# Fitting a nanobody to a paired amphipathic helix protein

The binder covers a largely helical surface on a paired amphipathic helix repeat-containing protein from Arabidopsis. Aromatic and aliphatic side chains lie among amides and charged groups there, offering both packing and hydrogen bonds.

Target sequence: MEPTPDEIDVQMSLRHGGKTTSDALAYIWQVKDTFRDQRENYDMFRMLMFNFKAKRIDQSTLYARLKKLFKEHKNLIIGFNTFLPLGDKIILDGDVEASTSSTARDY

Starting nanobody: QVQLQESGGGLVQPGGSLRLSCAASGSISGAHFLGWYRQPPGKQREWVATIVRDGSTVYADSVKGRFAISRDNAKNTVYLQMNDLKPEDTAVYYCNAFFGSGVSWGQGTQVTVSS

Backbone model:
Amino acid sequence: MEPTPDEIDVQMSLRHGGKTTSDALAYIWQVKDTFRDQRENYDMFRMLMFNFKAKRIDQSTLYARLKKLFKEHKNLIIGFNTFLPLGDKIILDGDVEASTSSTARDY
Amino acid sequence: QVQLQESGGGLVQPGGSLRLSCAASGSISGAHFLGWYRQPPGKQREWVATIVRDGSTVYADSVKGRFAISRDNAKNTVYLQMNDLKPEDTAVYYCNAFFGSGVSWGQGTQVTVSS
Repeated sequence: MEPTPDEIDVQMSLRHGGKTTSDALAYIWQVKDTFRDQRENYDMFRMLMFNFKAKRIDQSTLYARLKKLFKEHKNLIIGFNTFLPLGDKIILDGDVEASTSSTARDY
Repeated sequence: QVQLQESGGGLVQPGGSLRLSCAASGSISGAHFLGWYRQPPGKQREWVATIVRDGSTVYADSVKGRFAISRDNAKNTVYLQMNDLKPEDTAVYYCNAFFGSGVSWGQGTQVTVSS
């Protein structure tokens, strides 16, 4: 199965912290499979990742939009968090955002 | 392409336990996400549990605390331990594996919890 050009762009946005192209593509396949009967949701995911890579939206906006998009799909949030530093995880179901990241900052 | 085959399904009374196995034809160590899904009678397939390559696990709320996913890379096998089974757990259970090249699905095994 060949990834589309948009899927190649999304996988490039996910390559952080030693994660490989294969790691990112596997996650993209999981998102695609999850929304197989809800194409508009998969298209929204792709658009968000493309706009983030193009710097049209910032990280805060991306995470808020992904949390909303994946509200009924905890496996997709956990999968996305594997690409994020420990202190930057998307919060599930009322968990407090890691305030520790704000306490360690320099001025 | 890795082929997956589920086994361990059957008929069980409420409160009982079953252990499902998902045997792979090749290595699962390269699979980034391994999962169990189920399709109840007349309903859409729904996600049950996922184990990530780093060992972290996540469960659907309906099974959390009752089901446990695990993997044995040496045996190329994924397991689902199902405890305290309820009639609403009746479904065909499928395993899958997500690789960079795509997804592999098993053919399913029937679990029936009679009330």

All structures and changes in binding described here are computed predictions, not measurements. Residues are numbered sequentially along each chain, not by an antibody scheme. Each variant edits the binder and is compared with the baseline, the best design so far.

At the start, the binder's three variable loops all take part. CDR1 lies against target Ser22, Asp23, Ala26 and Tyr27, CDR2 reaches target Lys74, Asn75 and Ile78, and CDR3 meets target Trp29, Gln30 and Asp33.

## The loops across the helical face

Problem: What follows from Val58 to Ile in CDR2 together with Gly100 to Lys in CDR3?

Solution: Predicted affinity decreases, so the starting design remains the baseline. Lys100 keeps glycine's backbone hydrogen bond to target Trp29 and adds packing against target Ser22 and Leu25. However, binder residues 58 and 47 both lose their packing with target Lys74, which may outweigh the gain.

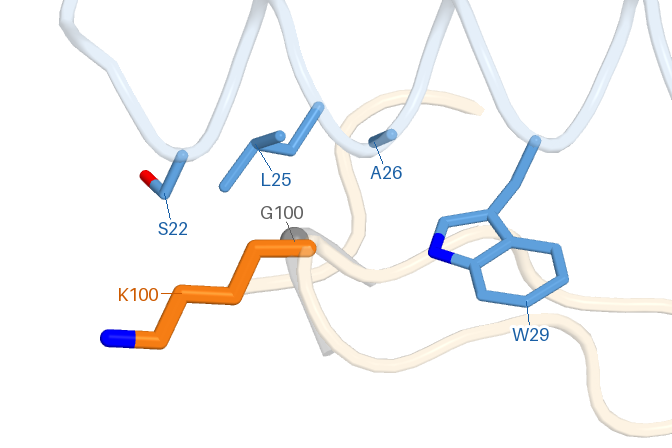
Gly100 to Lys, with the old residue in gray, the new one in orange, and target Ser22, Leu25, Ala26 and Trp29 in blue. These views use one predicted model apiece and draw its polar contacts as dashes; only those that persist from model to model count as bonds in the text.

Problem: How does the binder respond to His32 to Tyr in CDR1 with Gly100 to Arg?

Solution: The pair is predicted to be very harmful and is dropped. In the baseline, His32 hydrogen-bonds to target Ser22 and Asp23. The variant has no reliable bound structure, so neither of the larger side chains can be singled out.

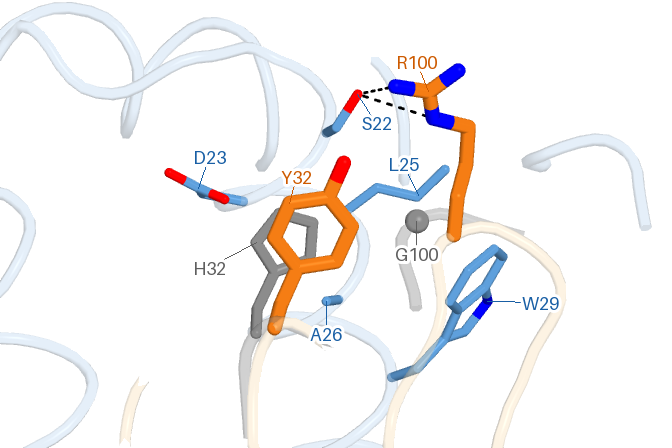
His32 to Tyr and Gly100 to Arg, with target Ser22, Asp23 and Trp29.

Problem: What happens when CDR3 takes Phe99 to Pro and Gly100 to Pro?

Solution: These edits are expected to reduce affinity greatly, and the baseline stands. Phe99 only grazes target Ala26 and Trp29, but Gly100 bonds through its backbone. Proline restricts backbone shape and lacks an amide hydrogen, which may be why this variant cannot be placed with confidence.

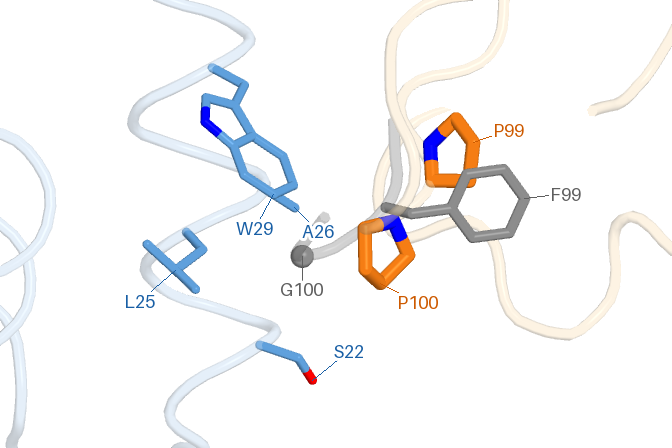
Phe99 to Pro and Gly100 to Pro, with target Leu25, Ala26 and Trp29.

Problem: What do Val52 to Ile and Asp54 to Ala do in CDR2?

Solution: Predicted affinity falls sharply, and neither edit is kept. Both original residues merely brush target Thr82, and the variant has no dependable placement. The contacts do not explain so large a loss.

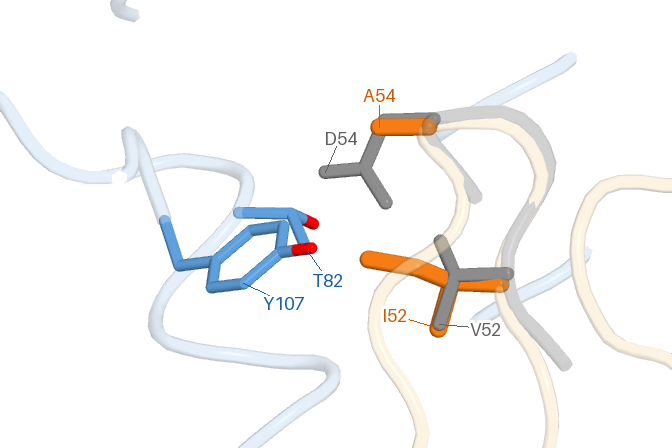
Val52 to Ile and Asp54 to Ala, with target Thr82 and Tyr107.

Problem: How does Phe33 to His in CDR1 fare alongside Asp54 to Val?

Solution: The combination is predicted to be very harmful and is discarded. Phe33 rests against target Ala26, Tyr27, Gln30 and Gly79. Histidine may fill that patch poorly, but the variant's structure is uncertain and Val54 could also be responsible.

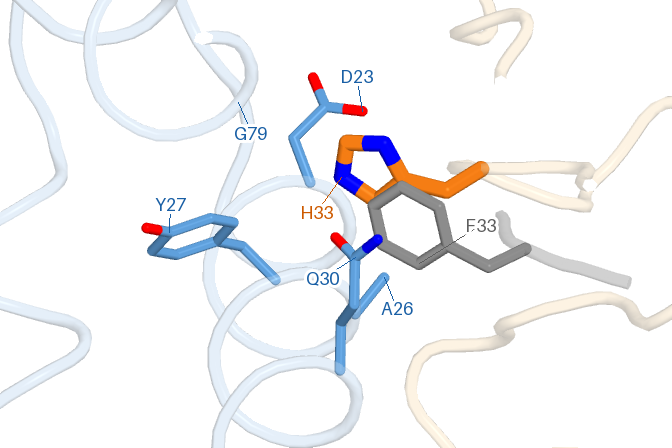
Phe33 to His, with target Ala26, Tyr27, Gln30 and Gly79.

## CDR1 and CDR3 around target Ser22 and Trp29

Problem: What does Val103 to Phe in CDR3 do alone?

Solution: It is expected to reduce affinity greatly, so valine stays. Val103 has no consistent contact with the target, and the variant yields no trustworthy complex. The contacts offer no explanation.

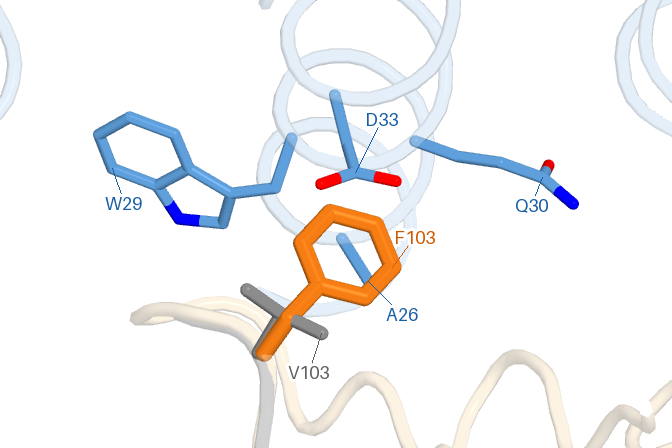
Val103 to Phe, overlaid on the earlier design's pose, with target Trp29, Gln30 and Asp33.

Problem: What is the effect of His32 to Arg?

Solution: Predicted affinity decreases, and histidine is retained. Arg32 forms a salt bridge with target Asp23 and a hydrogen bond to target Thr82, but gives up histidine's bonds and packing with target Ser22. The new charge pair apparently does not repay that loss.

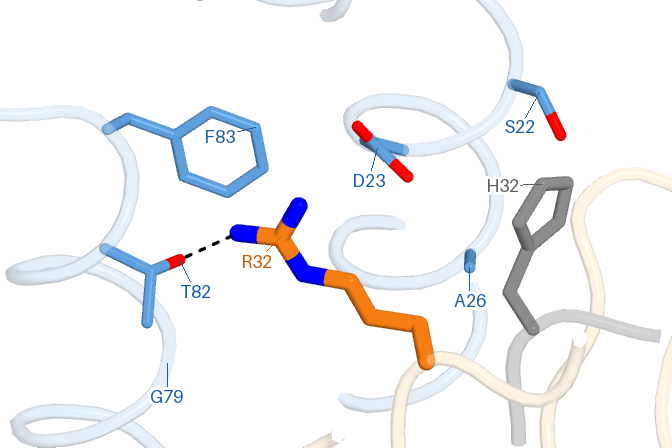
His32 to Arg, with target Ser22, Asp23, Ala26 and Thr82.

Problem: How do two amides, Phe99 to Asn and Gly100 to Gln, affect CDR3?

Solution: They are predicted to be harmful and are left behind. Residue 99 still only skims the target. Gln100, like lysine earlier, keeps the backbone bond to target Trp29 and leans on target Ser22 and Leu25, so the contacts reveal no clear cause.

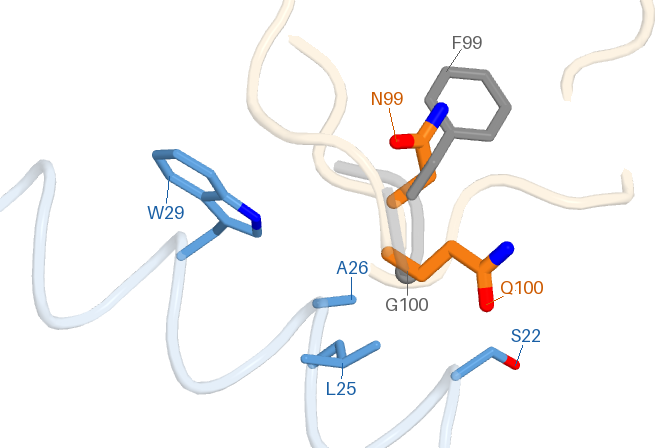
Phe99 to Asn and Gly100 to Gln, with target Ser22, Leu25 and Trp29.

Problem: What comes of Phe33 to Thr with Phe99 to Ile?

Solution: Predicted affinity drops steeply, leaving the baseline unchanged. No reliable complex emerges. Threonine is probably too short to replace the ring against target Tyr27 and Gln30, though Ile99 may contribute to the loss.

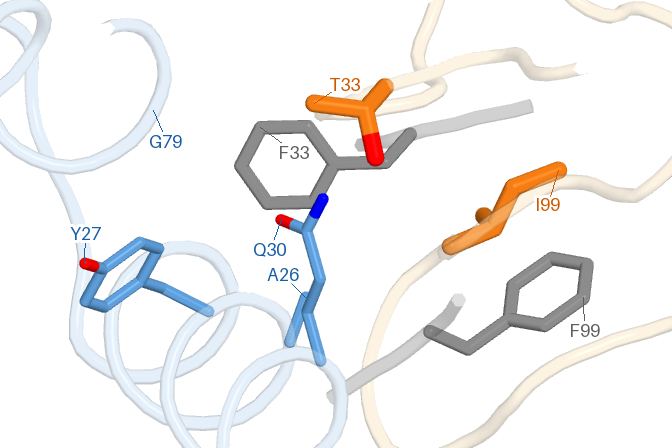
Phe33 to Thr and Phe99 to Ile, with target Ala26, Tyr27, Gln30 and Gly79.

Problem: Where does His32 to Phe lead when paired with Gly102 to Ser in CDR3?

Solution: The pair is expected to reduce affinity and is not kept. Phe32 gains packing with target Tyr27, Thr82 and Phe83 but cannot make histidine's hydrogen bonds, and binder Phe33 loses contact with target Ala26. Those losses may outweigh new bonds from binder Tyr37 and Gly100 to target Gln30 and Ser22, respectively. Residue 102 hardly meets target Trp29 in either form.

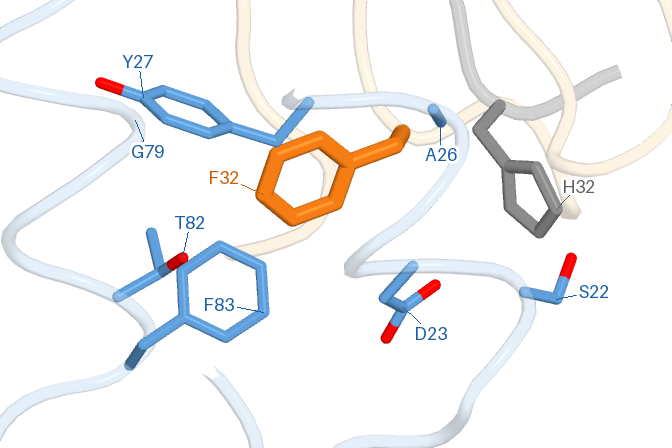
His32 to Phe, with target Ser22, Asp23, Tyr27, Thr82 and Phe83.

Problem: What about Gly102 to Arg alone?

Solution: This edit is predicted to be very harmful, so glycine stays. Gly102 only brushes target Trp29, and the variant's position is uncertain. The loop may need a small or flexible residue here.

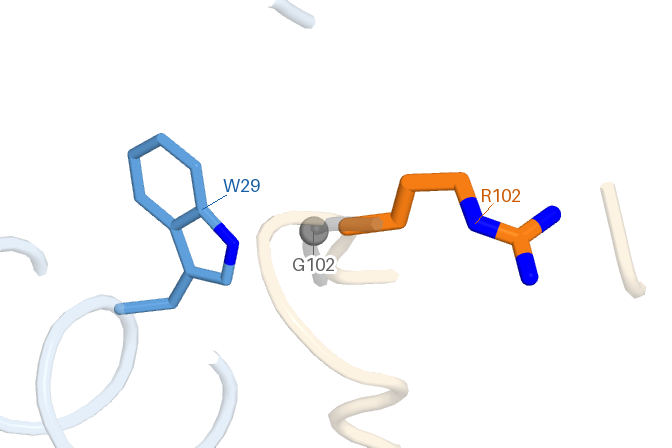
Gly102 to Arg, overlaid on the earlier design's pose, with target Trp29.

Problem: How does Val58 to Ile behave with Gly100 to Arg?

Solution: Predicted affinity decreases greatly, and both edits are dropped. The variant has no credible bound structure. Ile58 with Lys100 retains one, including the bond to target Trp29, which suggests that arginine fits position 100 less well than lysine.

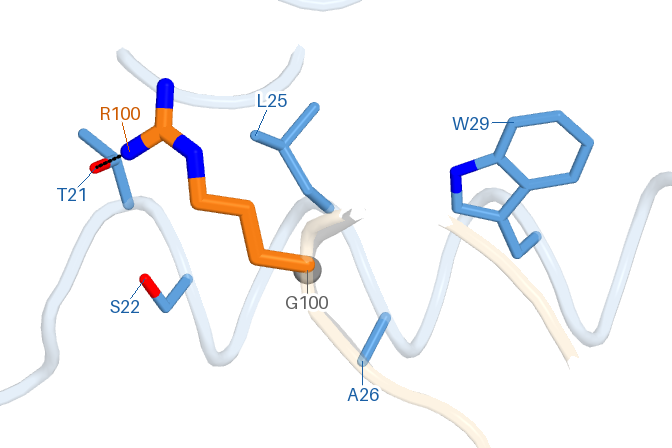
Gly100 to Arg, with target Ser22, Leu25 and Trp29.

Problem: What does Gly100 to Phe do by itself?

Solution: It is expected to reduce affinity severely and is set aside. The binder can no longer be placed reliably. A bulky ring may not fit where glycine brings its backbone up to target Trp29.

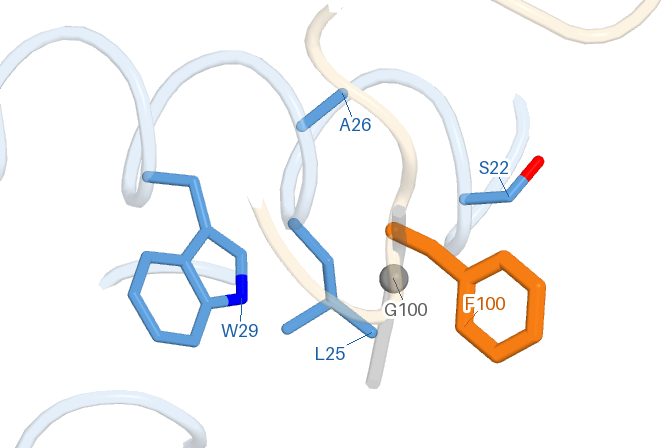
Gly100 to Phe, with target Ser22, Leu25, Ala26 and Trp29.

## Around target Gln30 and Asp33

Problem: What results from Phe33 to Gln with Gly100 to Val?

Solution: Predicted affinity increases, and this variant becomes the baseline. Gln33 trades aromatic packing for hydrogen bonds to target Gln30 and to both the side chain and backbone of target Asn75. An amide can donate and accept, which plausibly suits these partners. Val100 gives up the bond to target Trp29 and rests on target Ser22.

The whole binder also shifts. Its framework Gln44 now bonds to target Gln38 and the backbone of target Asp37, and its Trp47 reaches target His73, while its His32 leaves target Asp23 and Ala26. Neither edit can be credited alone.

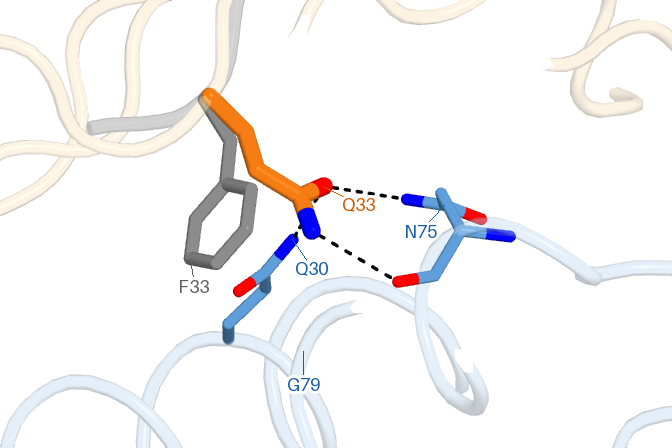
Phe33 to Gln, with the earlier binder overlaid on the variant's pose, beside target Gln30, Asn75 and Gly79.

Problem: How do Phe98 to Thr and Val103 to Tyr affect CDR3?

Solution: Together they are predicted to be harmful and are not carried forward. Thr98 still contacts target Gln30, Tyr103 spreads over target Trp29, Gln30 and Asp33, and binder Tyr37 gains a bond to target Asn75. Losing the ring at 98 may be costly, but the contacts do not settle it.

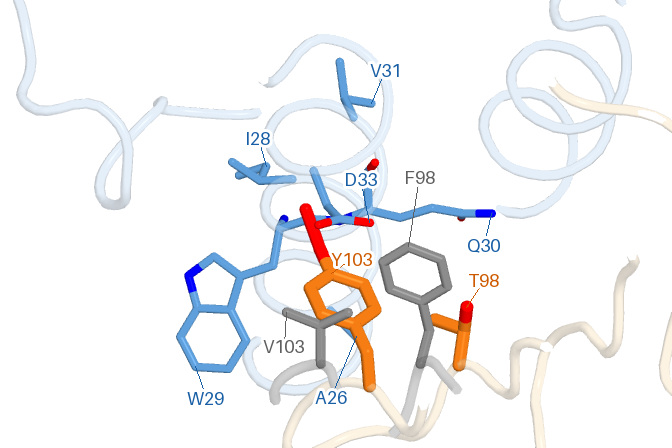
Phe98 to Thr and Val103 to Tyr, with target Trp29, Gln30 and Asp33.

Problem: What does His32 to Arg do on the present baseline?

Solution: Here it is expected to enhance affinity, and it joins the baseline. Arg32 preserves the hydrogen bond that histidine now makes to target Gln30 and adds packing against target Ala26. The reversal probably reflects the shifted pose, in which this edit no longer sacrifices bonds to target Ser22.

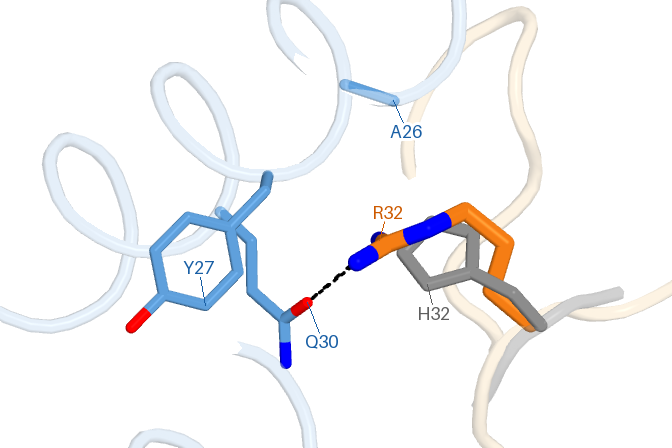
His32 to Arg, with target Ala26, Tyr27 and Gln30.

## CDR2 and its neighboring loops

Problem: What follows from Ser56 to Tyr in CDR2 with Val103 to Phe?

Solution: The pair is predicted to be helpful, and both edits enter the baseline. Ser56 scarcely reaches target Glu97 and Ala98, whereas Tyr56 offers a ring and a hydroxyl, packing against target Ile78 and bonding to target Asp95. Phe103 turns a glancing contact with target Asp33 into packing. Its own share is unknown, especially given its predicted harm in the starting design.

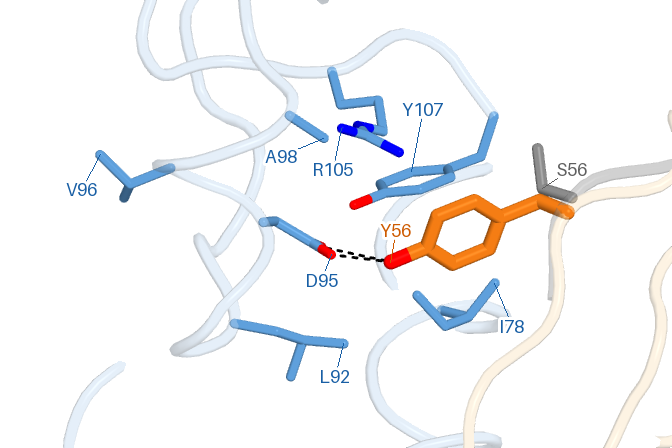
Ser56 to Tyr, with target Ile78, Leu92 and Asp95.

Problem: How does Arg32 to Ser fare with Tyr59 to Asn in CDR2?

Solution: Predicted affinity decreases sharply, so the baseline holds. Ser32 loses arginine's contacts with target Ala26 and Gln30, probably because it is too short. Residue 59 stays marginal near target Lys74, making position 32 the likelier cause, though it is not isolated.

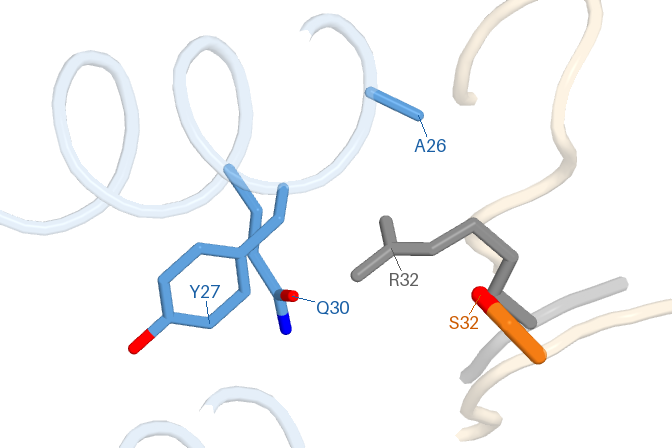
Arg32 to Ser, with target Ala26, Tyr27 and Gln30.

## The whole interface

The best design carries His32 to Arg, Phe33 to Gln, Ser56 to Tyr, Gly100 to Val and Val103 to Phe. Its predicted affinity is far above that of the start, and its interface is modelled with confidence.

Final sequence: QVQLQESGGGLVQPGGSLRLSCAASGSISGARQLGWYRQPPGKQREWVATIVRDGYTVYADSVKGRFAISRDNAKNTVYLQMNDLKPEDTAVYYCNAFFVSGFSWGQGTQVTVSS

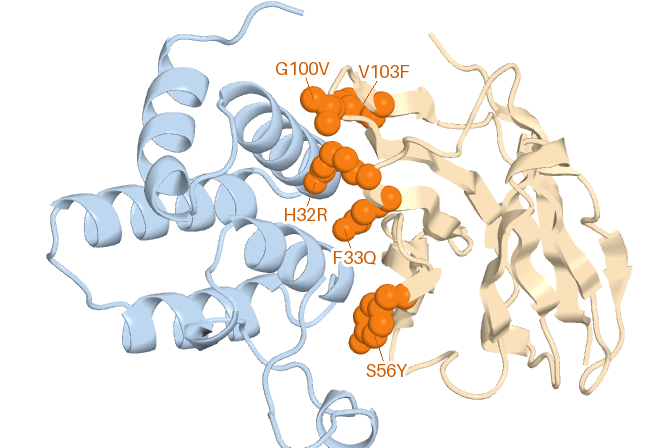
The final complex, with the target in pale blue, the binder in pale orange, and side chains that differ from the start as orange spheres.

The predictions favor a hydrogen-bonded center on target Gln30 and Asn75, served by an amide at binder position 33 and, once the pose has shifted, a long donor such as arginine at 32. Around it they favor compact Val100 on target Ser22, Tyr56 on target Ile78 and Asp95, and rings at 98 and 103 on target Gln30 and Asp33, although this evidence comes from paired edits.

The remaining contacts are worth preserving. Binder Trp47 and Val58 cover target Lys74 and Asn75, and binder Asp61 forms a salt bridge with that lysine. Framework Tyr37, Gln44 and Trp105 bond to target Asn75, Gln38 and Asp33, respectively.

The predictions argue against phenylalanine or arginine at binder position 100, paired prolines at 99 and 100, arginine at 102, and edits that strip position 32 of its hydrogen bonds. Added contacts alone do not ensure a predicted gain, and a side chain deserves a fresh look whenever the pose changes.